Interviewer: What is the target?

Designer: It is an IPT/TIG domain-containing protein from an unclassified Acidobacteriota bacterium, possibly just one domain of it. Every structure and outcome here is a computed prediction, with no assay behind it.

Interviewer: The target sequence is MITLQNKPQIQVSTSRVKSGDLVFVMGTGFTPDRTAMSHLRRPDGSEYNPLRLRTNGRGEFSHKIDTTMLDTGAFEVWVEDEASKVLSNRTQFTVE

The starting nanobody, numbered sequentially like the target, is QVQLVESGGGLVQPGGSLRLSCAASRSTSSFAAYGWYRQAPGKERESVASHTISRGTNYADSVKGRFTISRDNAKNTVYLQMNSLKPEDTAVYYCTTREDWGWEPSWGQGTQVTVSS

Structure prediction before any mutation:
């Protein structure tokens, strides 16, 4: 590969939510029509099992996190492009 | 996704007691959080009792001292013991849980509790 065009990036819809609200995770720059693996770290440092997502033909995705019954505190999310093994940036949201 | 089935609701006189059960299709020992919510006609669904890792066990002020949430992992069941019931406790009661590896909460279908003479 002589061209680096895949720059997986994510954004969250808000950095601070009340328990019960939704946080949307939006991804761009992923390999099109492939698997992406979403990771979520709890405030205590432990991680959920990765969530398997599917990217669209533009290398994008959107998925939601329902904060009902989550612990309060800072959560960290990042997403792996499974095809390239490249990780996105990490971003955080706080559940109050 | 875990399936939750509530039971134990019904009609009871004021001052009476009921125990709600929430049977889970998978081991309750894997639950990172579990709770009971209720919704009365024309009102928003509200938390009644919950247990989470970071905050422990919590109750709505209106039920403190009267309701007790518990979990029996041998029976894969979460309970809500409701004592000293009042007409304002009338609602559909929902069990909810989040497994350690679950990105979304699971909800039961609800059980009706009616407190009236």
């Amino acid at each position: 590969m002589i061209t680096l065009q895949n720059k997986p990036q994510i954004q969250v819809s808000t950095s601070r939510v009340k328990s019960g609200d939704l946080v949307f995770v939006m991804g761009t720059g992923f390999t099109p029509d492939r698997t992406a693996m979403s990771h979520l770290r709890r405030p205590d440092g432990s991680e959920y099992n990765p969530l398997r997502l599917r990217t669209n033909g533009r290398g994008e995705f959107s998925h939601k996190i329902d904060t009902t019954m989550l612990d309060t505190g800072a959560f960290e999310v990042w997403v792996e492009d499974e095809a390239s093994k490249v990780l996105s940036n990490r971003t955080q949201f706080t559940v109050e | 996704q875990v399936q939750l089935v509530e039971s134990g609701g019904g009609l009871v006189q004021p001052g009476g007691s009921l125990r709600l059960s929430c049977a889970a299709s998978r081991s309750t020992s894997s639950f990172a959080a579990y709770g009971w919510y209720r919704q009365a006609p024309g009102k928003e669904r509200e938390s009644v009792a919950s247990h989470t890792i970071s905050r422990g066990t919590n109750y709505a002020d209106s039920v403190k001292g009267r309701f007790t949430i518990s979990r029996d992992n041998a029976k894969n069941t979460v309970y809500l013991q409701m004592n000293s019931l009042k007409p304002e406790d009338t609602a559909v009661y929902y069990c909810t849980t989040r497994e350690d590896w679950g990105w979304e909460p699971s909800w039961g279908q609800g059980t009706q509790v009616t407190v009236s003479s």

Where is the site?

Designer: It spans target strand residues, including S38, L40, L51, H63 and I65, and loops carrying R42, Y48 to P50, and T67 to T72.

Interviewer: The first variant makes T52A and P105L in the binder. What do those residues touch?

Designer: T52 in CDR2 hydrogen-bonds to target D71, and P105 in CDR3 rests against target D66 and T68. The variant ranks lower than its parent, the best design so far. No reliable pose emerges; losing either the hydroxyl or proline's rigidity could be responsible.

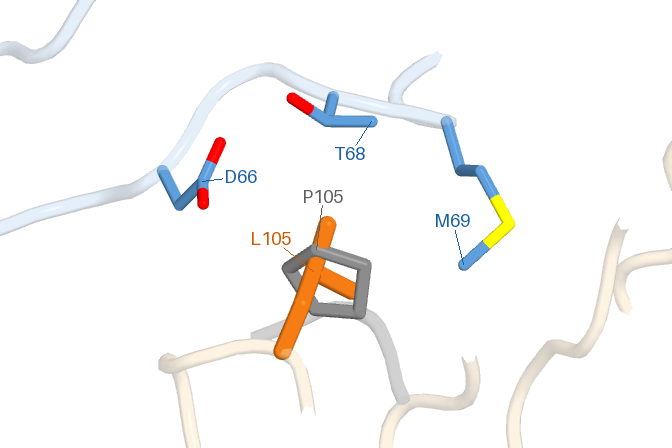
P105L near target D66, T68 and M69, with the old side chain gray, the new one orange and target residues blue. Dashes in these pictures mark polar contacts in a single prediction; only those that persist from model to model count as bonds in the text.

Interviewer: What about T96F with P105N?

Designer: T96 in CDR3 lies against target M69, and P105 against D66 and T68. This pair underperforms badly in silico. Its placement is uncertain, but phenylalanine might crowd M69, or asparagine might loosen the loop.

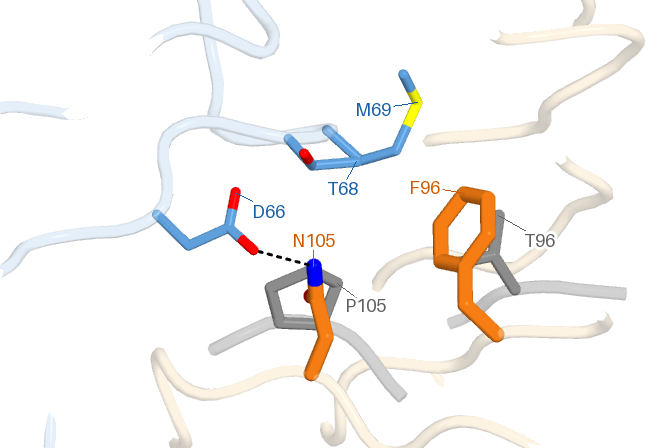
P105N and T96F with target D66, T68 and M69.

Interviewer: And D100N with W103L?

Designer: Both are in CDR3. D100's backbone hydrogen-bonds to target R42. W103 nestles among target S38, H39, L40, Y48, L51, H63 and I65, and hydrogen-bonds to the N49 backbone. The variant is predicted to bind far more weakly. It has no dependable pose; leucine plausibly cannot fill the tryptophan's pocket, though neither mutation is isolated.

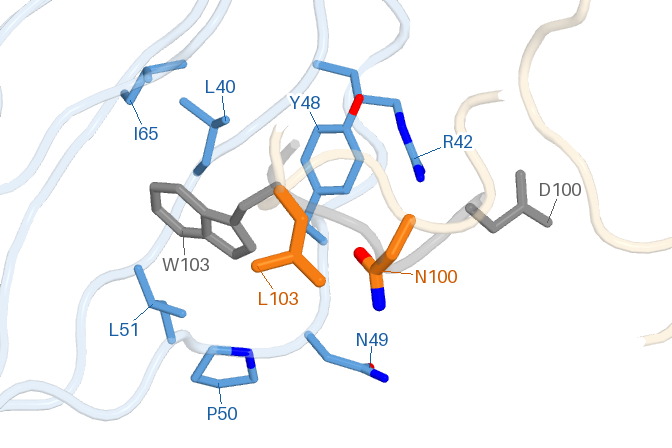
W103L and D100N laid onto the earlier pose, near target L40, R42, Y48 and L51.

Interviewer: Suppose T52I comes with W103E?

Designer: These replace the hydroxyl bonded to D71 and the ring in that pocket. The ranking is about level, so the parent stays. The pose shifts: I52 meets M69, E103 finds no steady partner, and the S54–D71 and D100–R42 hydrogen bonds go. Binder W101 now lies against target S38, L40 and Y48, so another tryptophan may be compensating.

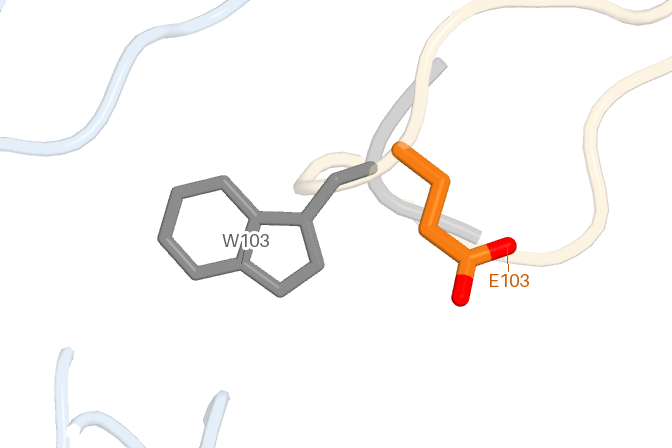
W103E, with the old binder laid onto the new pose and no target residue close enough to draw.

Interviewer: How about T52K and W101Y?

Designer: In the parent, T52 bonds to D71, while W101 in CDR3 only grazes target R42, Y48 and N49. The score is essentially unchanged, and neither mutation is kept. K52 lies along M69 and hydrogen-bonds to the target's L70 backbone, Y101 contacts N49, and binder R55 bonds to the target's T72 backbone. These may offset the lost bond.

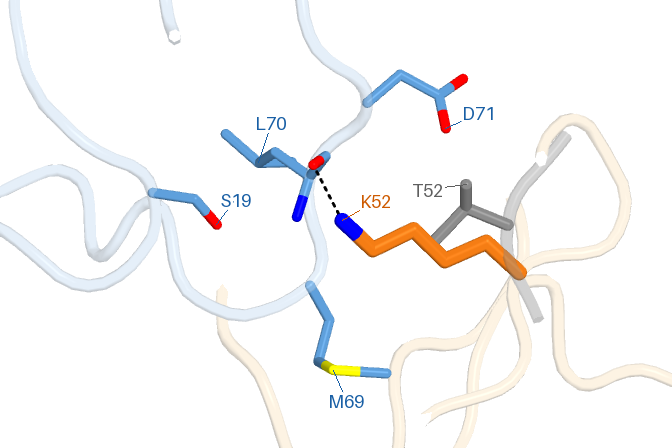
T52K with target S19, M69, L70 and D71.

Interviewer: What does R55Y do?

Designer: R55 in CDR2 leans on target T72. The variant is inferior by the score. Without a trustworthy pose, I can only suggest that flexible, positive arginine suits this acidic edge better than a rigid ring.

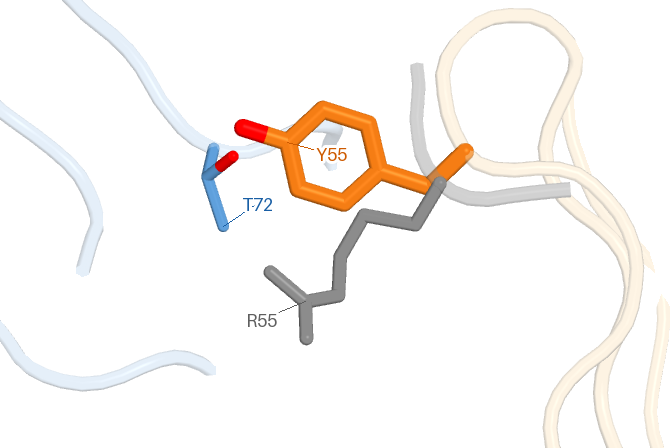
R55Y laid onto the earlier pose, beside target T72.

Interviewer: And G102Y?

Designer: G102 in CDR3 just brushes target Y48. This variant outperforms the parent in silico and replaces it. Tyrosine also only brushes Y48, but W101 gains a backbone-to-backbone hydrogen bond with N49, while P105 loses contact with T68. Replacing flexible glycine may favor a useful loop shape.

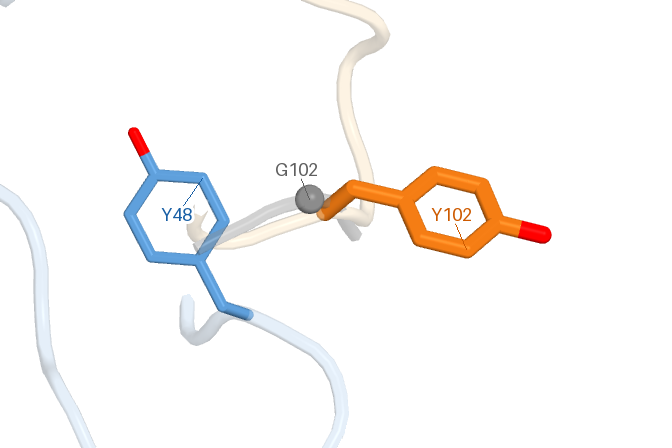
G102Y beside target Y48.

Interviewer: What happens with D100N and W101E?

Designer: In this parent, D100 forms a salt bridge with R42, and W101 has that backbone bond to N49. The variant is predicted to bind more tightly, and both mutations carry forward. N100 contacts R42 and hydrogen-bonds to it through its backbone; E101 keeps the N49 bond and settles against that residue. Closer fit may outweigh the lost salt bridge, but the credit is shared.

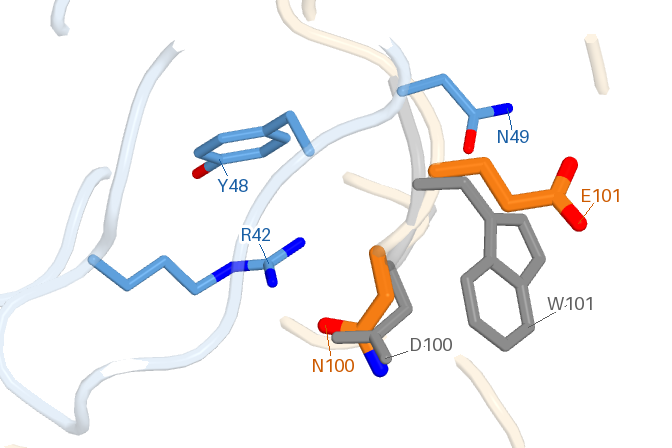
W101E and D100N with target R42, Y48 and N49.

Interviewer: Then Y34I with E104D?

Designer: Y34 in CDR1 hardly reaches M69, and E104 in CDR3 sits near target D66, another negative charge. The variant ranks higher and becomes the parent. I34 remains peripheral and D104 is still near D66, though P105 regains T68. The contacts explain little of the gain.

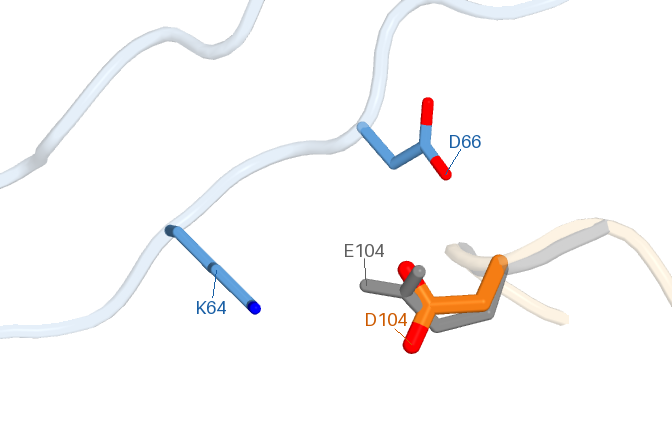
E104D with target K64 and D66.

Interviewer: What about I53V?

Designer: I53 in CDR2 hydrogen-bonds to D71 through its backbone. The variant ranks about the same and is not kept. V53 only skims D71, so that bond may be dispensable by itself.

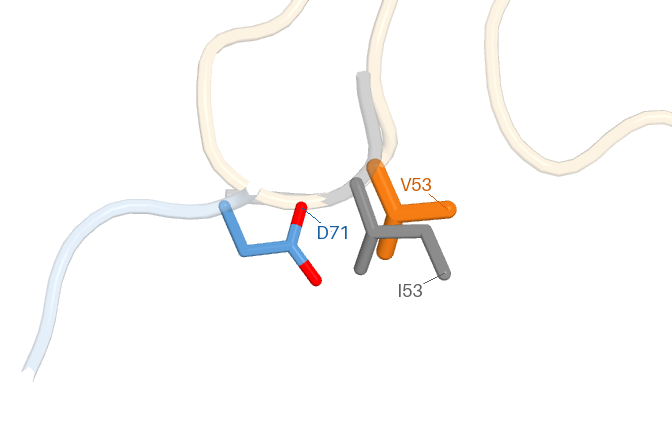
I53V beside target D71.

Interviewer: And I53R with P105A?

Designer: I53 supplies that backbone bond, and P105 rests on D66 and T68. The result is far inferior by the score. R53 scarcely meets D71, and A105 scarcely meets M69. Binder R98 gains contact with Y48 and a bond to M69's backbone but loses its bond to target D66's backbone. The T52–D71 bond and R55's bond to the target's E96 backbone also go. Both loops appear disturbed, perhaps by either mutation.

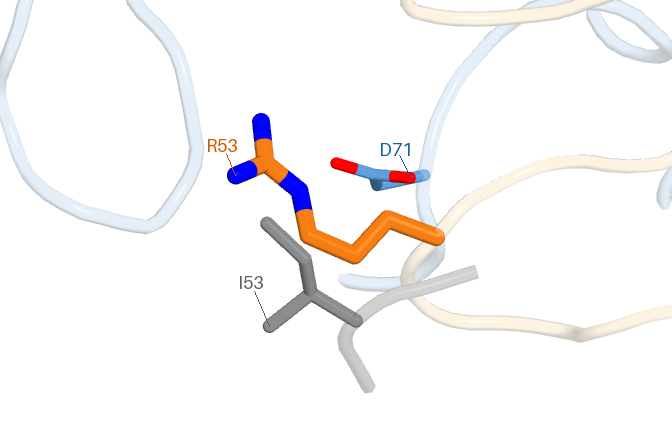
I53R beside target D71.

Interviewer: How do S50N and W103L fare?

Designer: S50 in CDR2 lightly touches M69, and W103 fills its pocket. The variant ranks much lower. N50 now presses against M69, but L103 only grazes L51, and N100 no longer rests against R42. The emptied pocket is the likelier cause, especially with W101 no longer available to substitute.

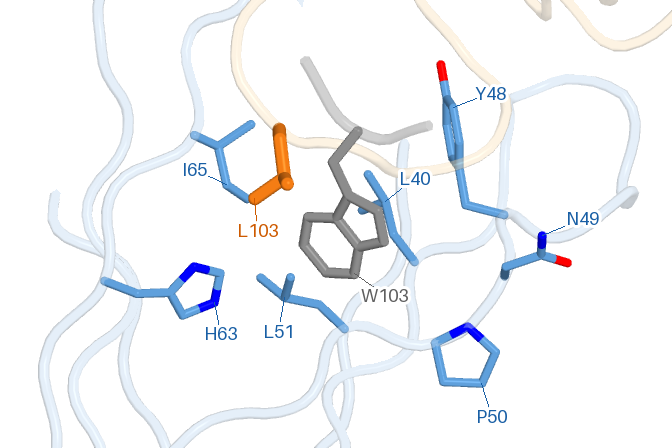
W103L among target L40, Y48, L51, H63 and I65.

Interviewer: What of I53T with R98M?

Designer: I53 bonds to D71. R98 in CDR3 hydrogen-bonds to the target backbone at D66 and T68 and lies along M69 and L70. Predicted binding is much weaker. No convincing pose results; methionine cannot make arginine's hydrogen bonds, though I53T may contribute.

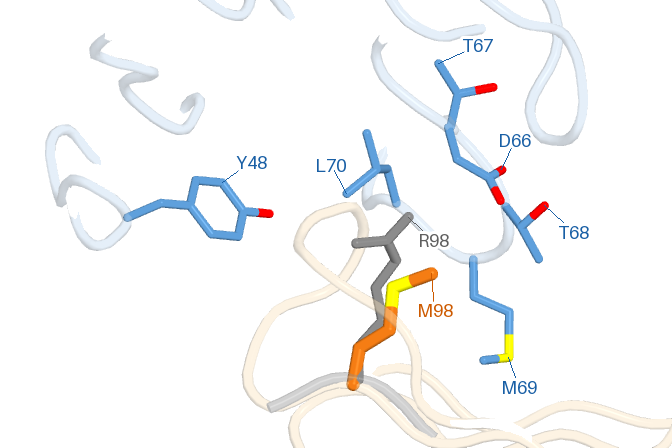
R98M laid onto the earlier pose, near target Y48 and D66 to L70.

Interviewer: And T96S with W103Y?

Designer: T96 contacts M69, and W103 occupies the pocket. In silico, this variant underperforms by a wide margin. S96 barely reaches T68 and M69. Y103 hydrogen-bonds to S38 and keeps part of the pocket, but loses Y48, H63 and the N49 bond. R55 gains a bond to L70's backbone, while T52 and the backbones of I53 and S54 lose theirs to D71. The smaller side chains may seat the binder differently.

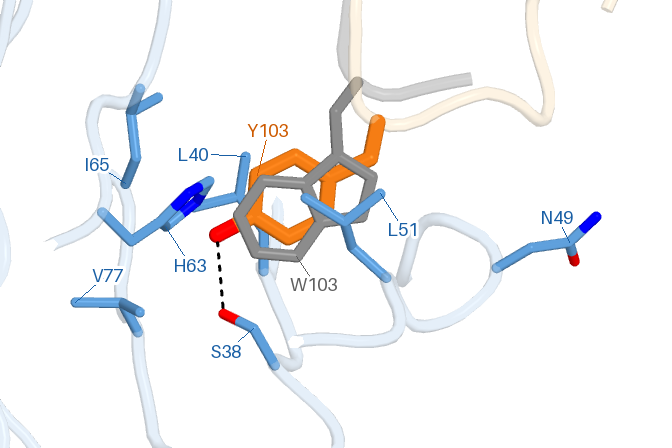
W103Y among target S38, L40, N49, L51, H63 and I65.

Interviewer: What does A33K change?

Designer: A33 in CDR1 sits against M69. The variant ranks far lower. K33 forms a salt bridge with D71, but T52 and I53 lose their bonds to it, and N100 no longer rests against R42. Lysine probably displaces D71's existing partners, costing more than it adds.

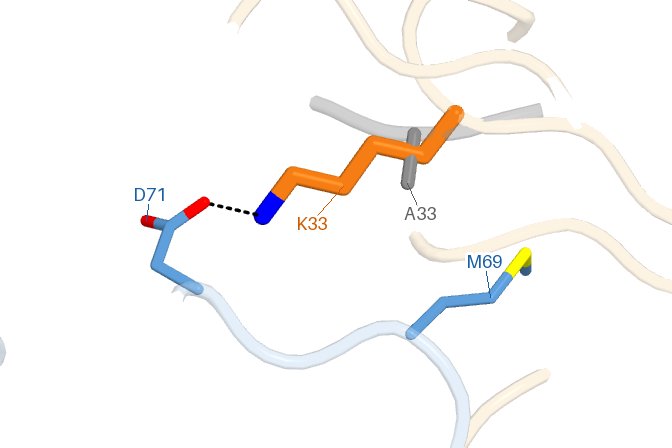
A33K with target M69 and D71.

Interviewer: And R98N?

Designer: R98 bonds to the D66 and T68 backbones and flanks M69 and L70. The variant is predicted to bind far more weakly. Its pose is unresolved, but asparagine is probably too short to bridge that loop. This single mutation shows that the arginine itself matters to the prediction.

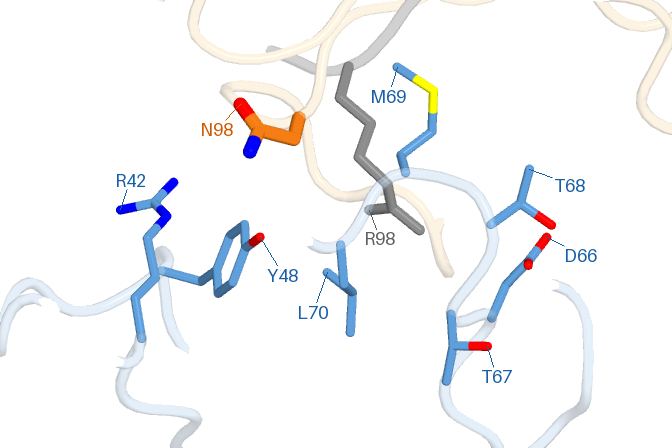
R98N laid onto the earlier pose, near target R42, Y48 and D66 to L70.

Interviewer: Which design is best overall?

Designer: The one carrying Y34I, D100N, W101E, G102Y and E104D. It ranks far higher than the start, with a confidently predicted interface. Its sequence is QVQLVESGGGLVQPGGSLRLSCAASRSTSSFAAIGWYRQAPGKERESVASHTISRGTNYADSVKGRFTISRDNAKNTVYLQMNSLKPEDTAVYYCTTRENEYWDPSWGQGTQVTVSS

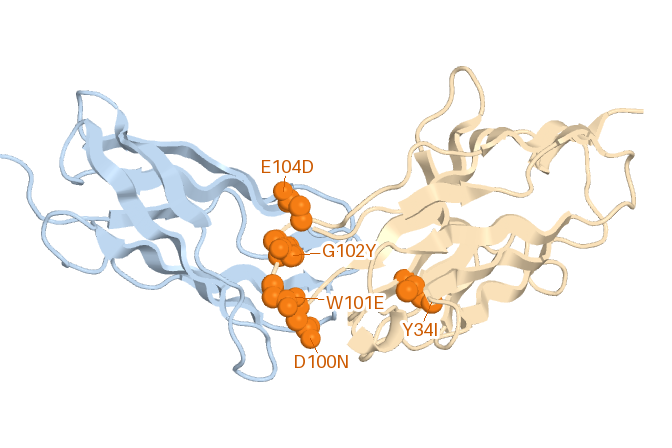
The whole final complex, target pale blue and binder pale orange, with side chains that differ from the start as orange spheres.

Interviewer: So what does this target want from a binder?

Designer: The predictions favor a large aromatic in the pocket around target L40, L51 and I65, supplied by binder W103, and a long hydrogen-bond donor, R98, reaching the D66 and T68 backbones. They favor compact A33 and T96 around target M69, CDR2 positions 52 to 54 bonding to D71, and R55 beside T72. Gains come mostly around the tryptophan, with N100 and E101 against R42 and N49, and tyrosine replacing glycine at 102.

They disfavor shortening R98, shrinking W103 without a substitute ring, and adding a salt bridge that disrupts the bonds to D71. P105 is also worth keeping, although it only ever changes alongside another mutation.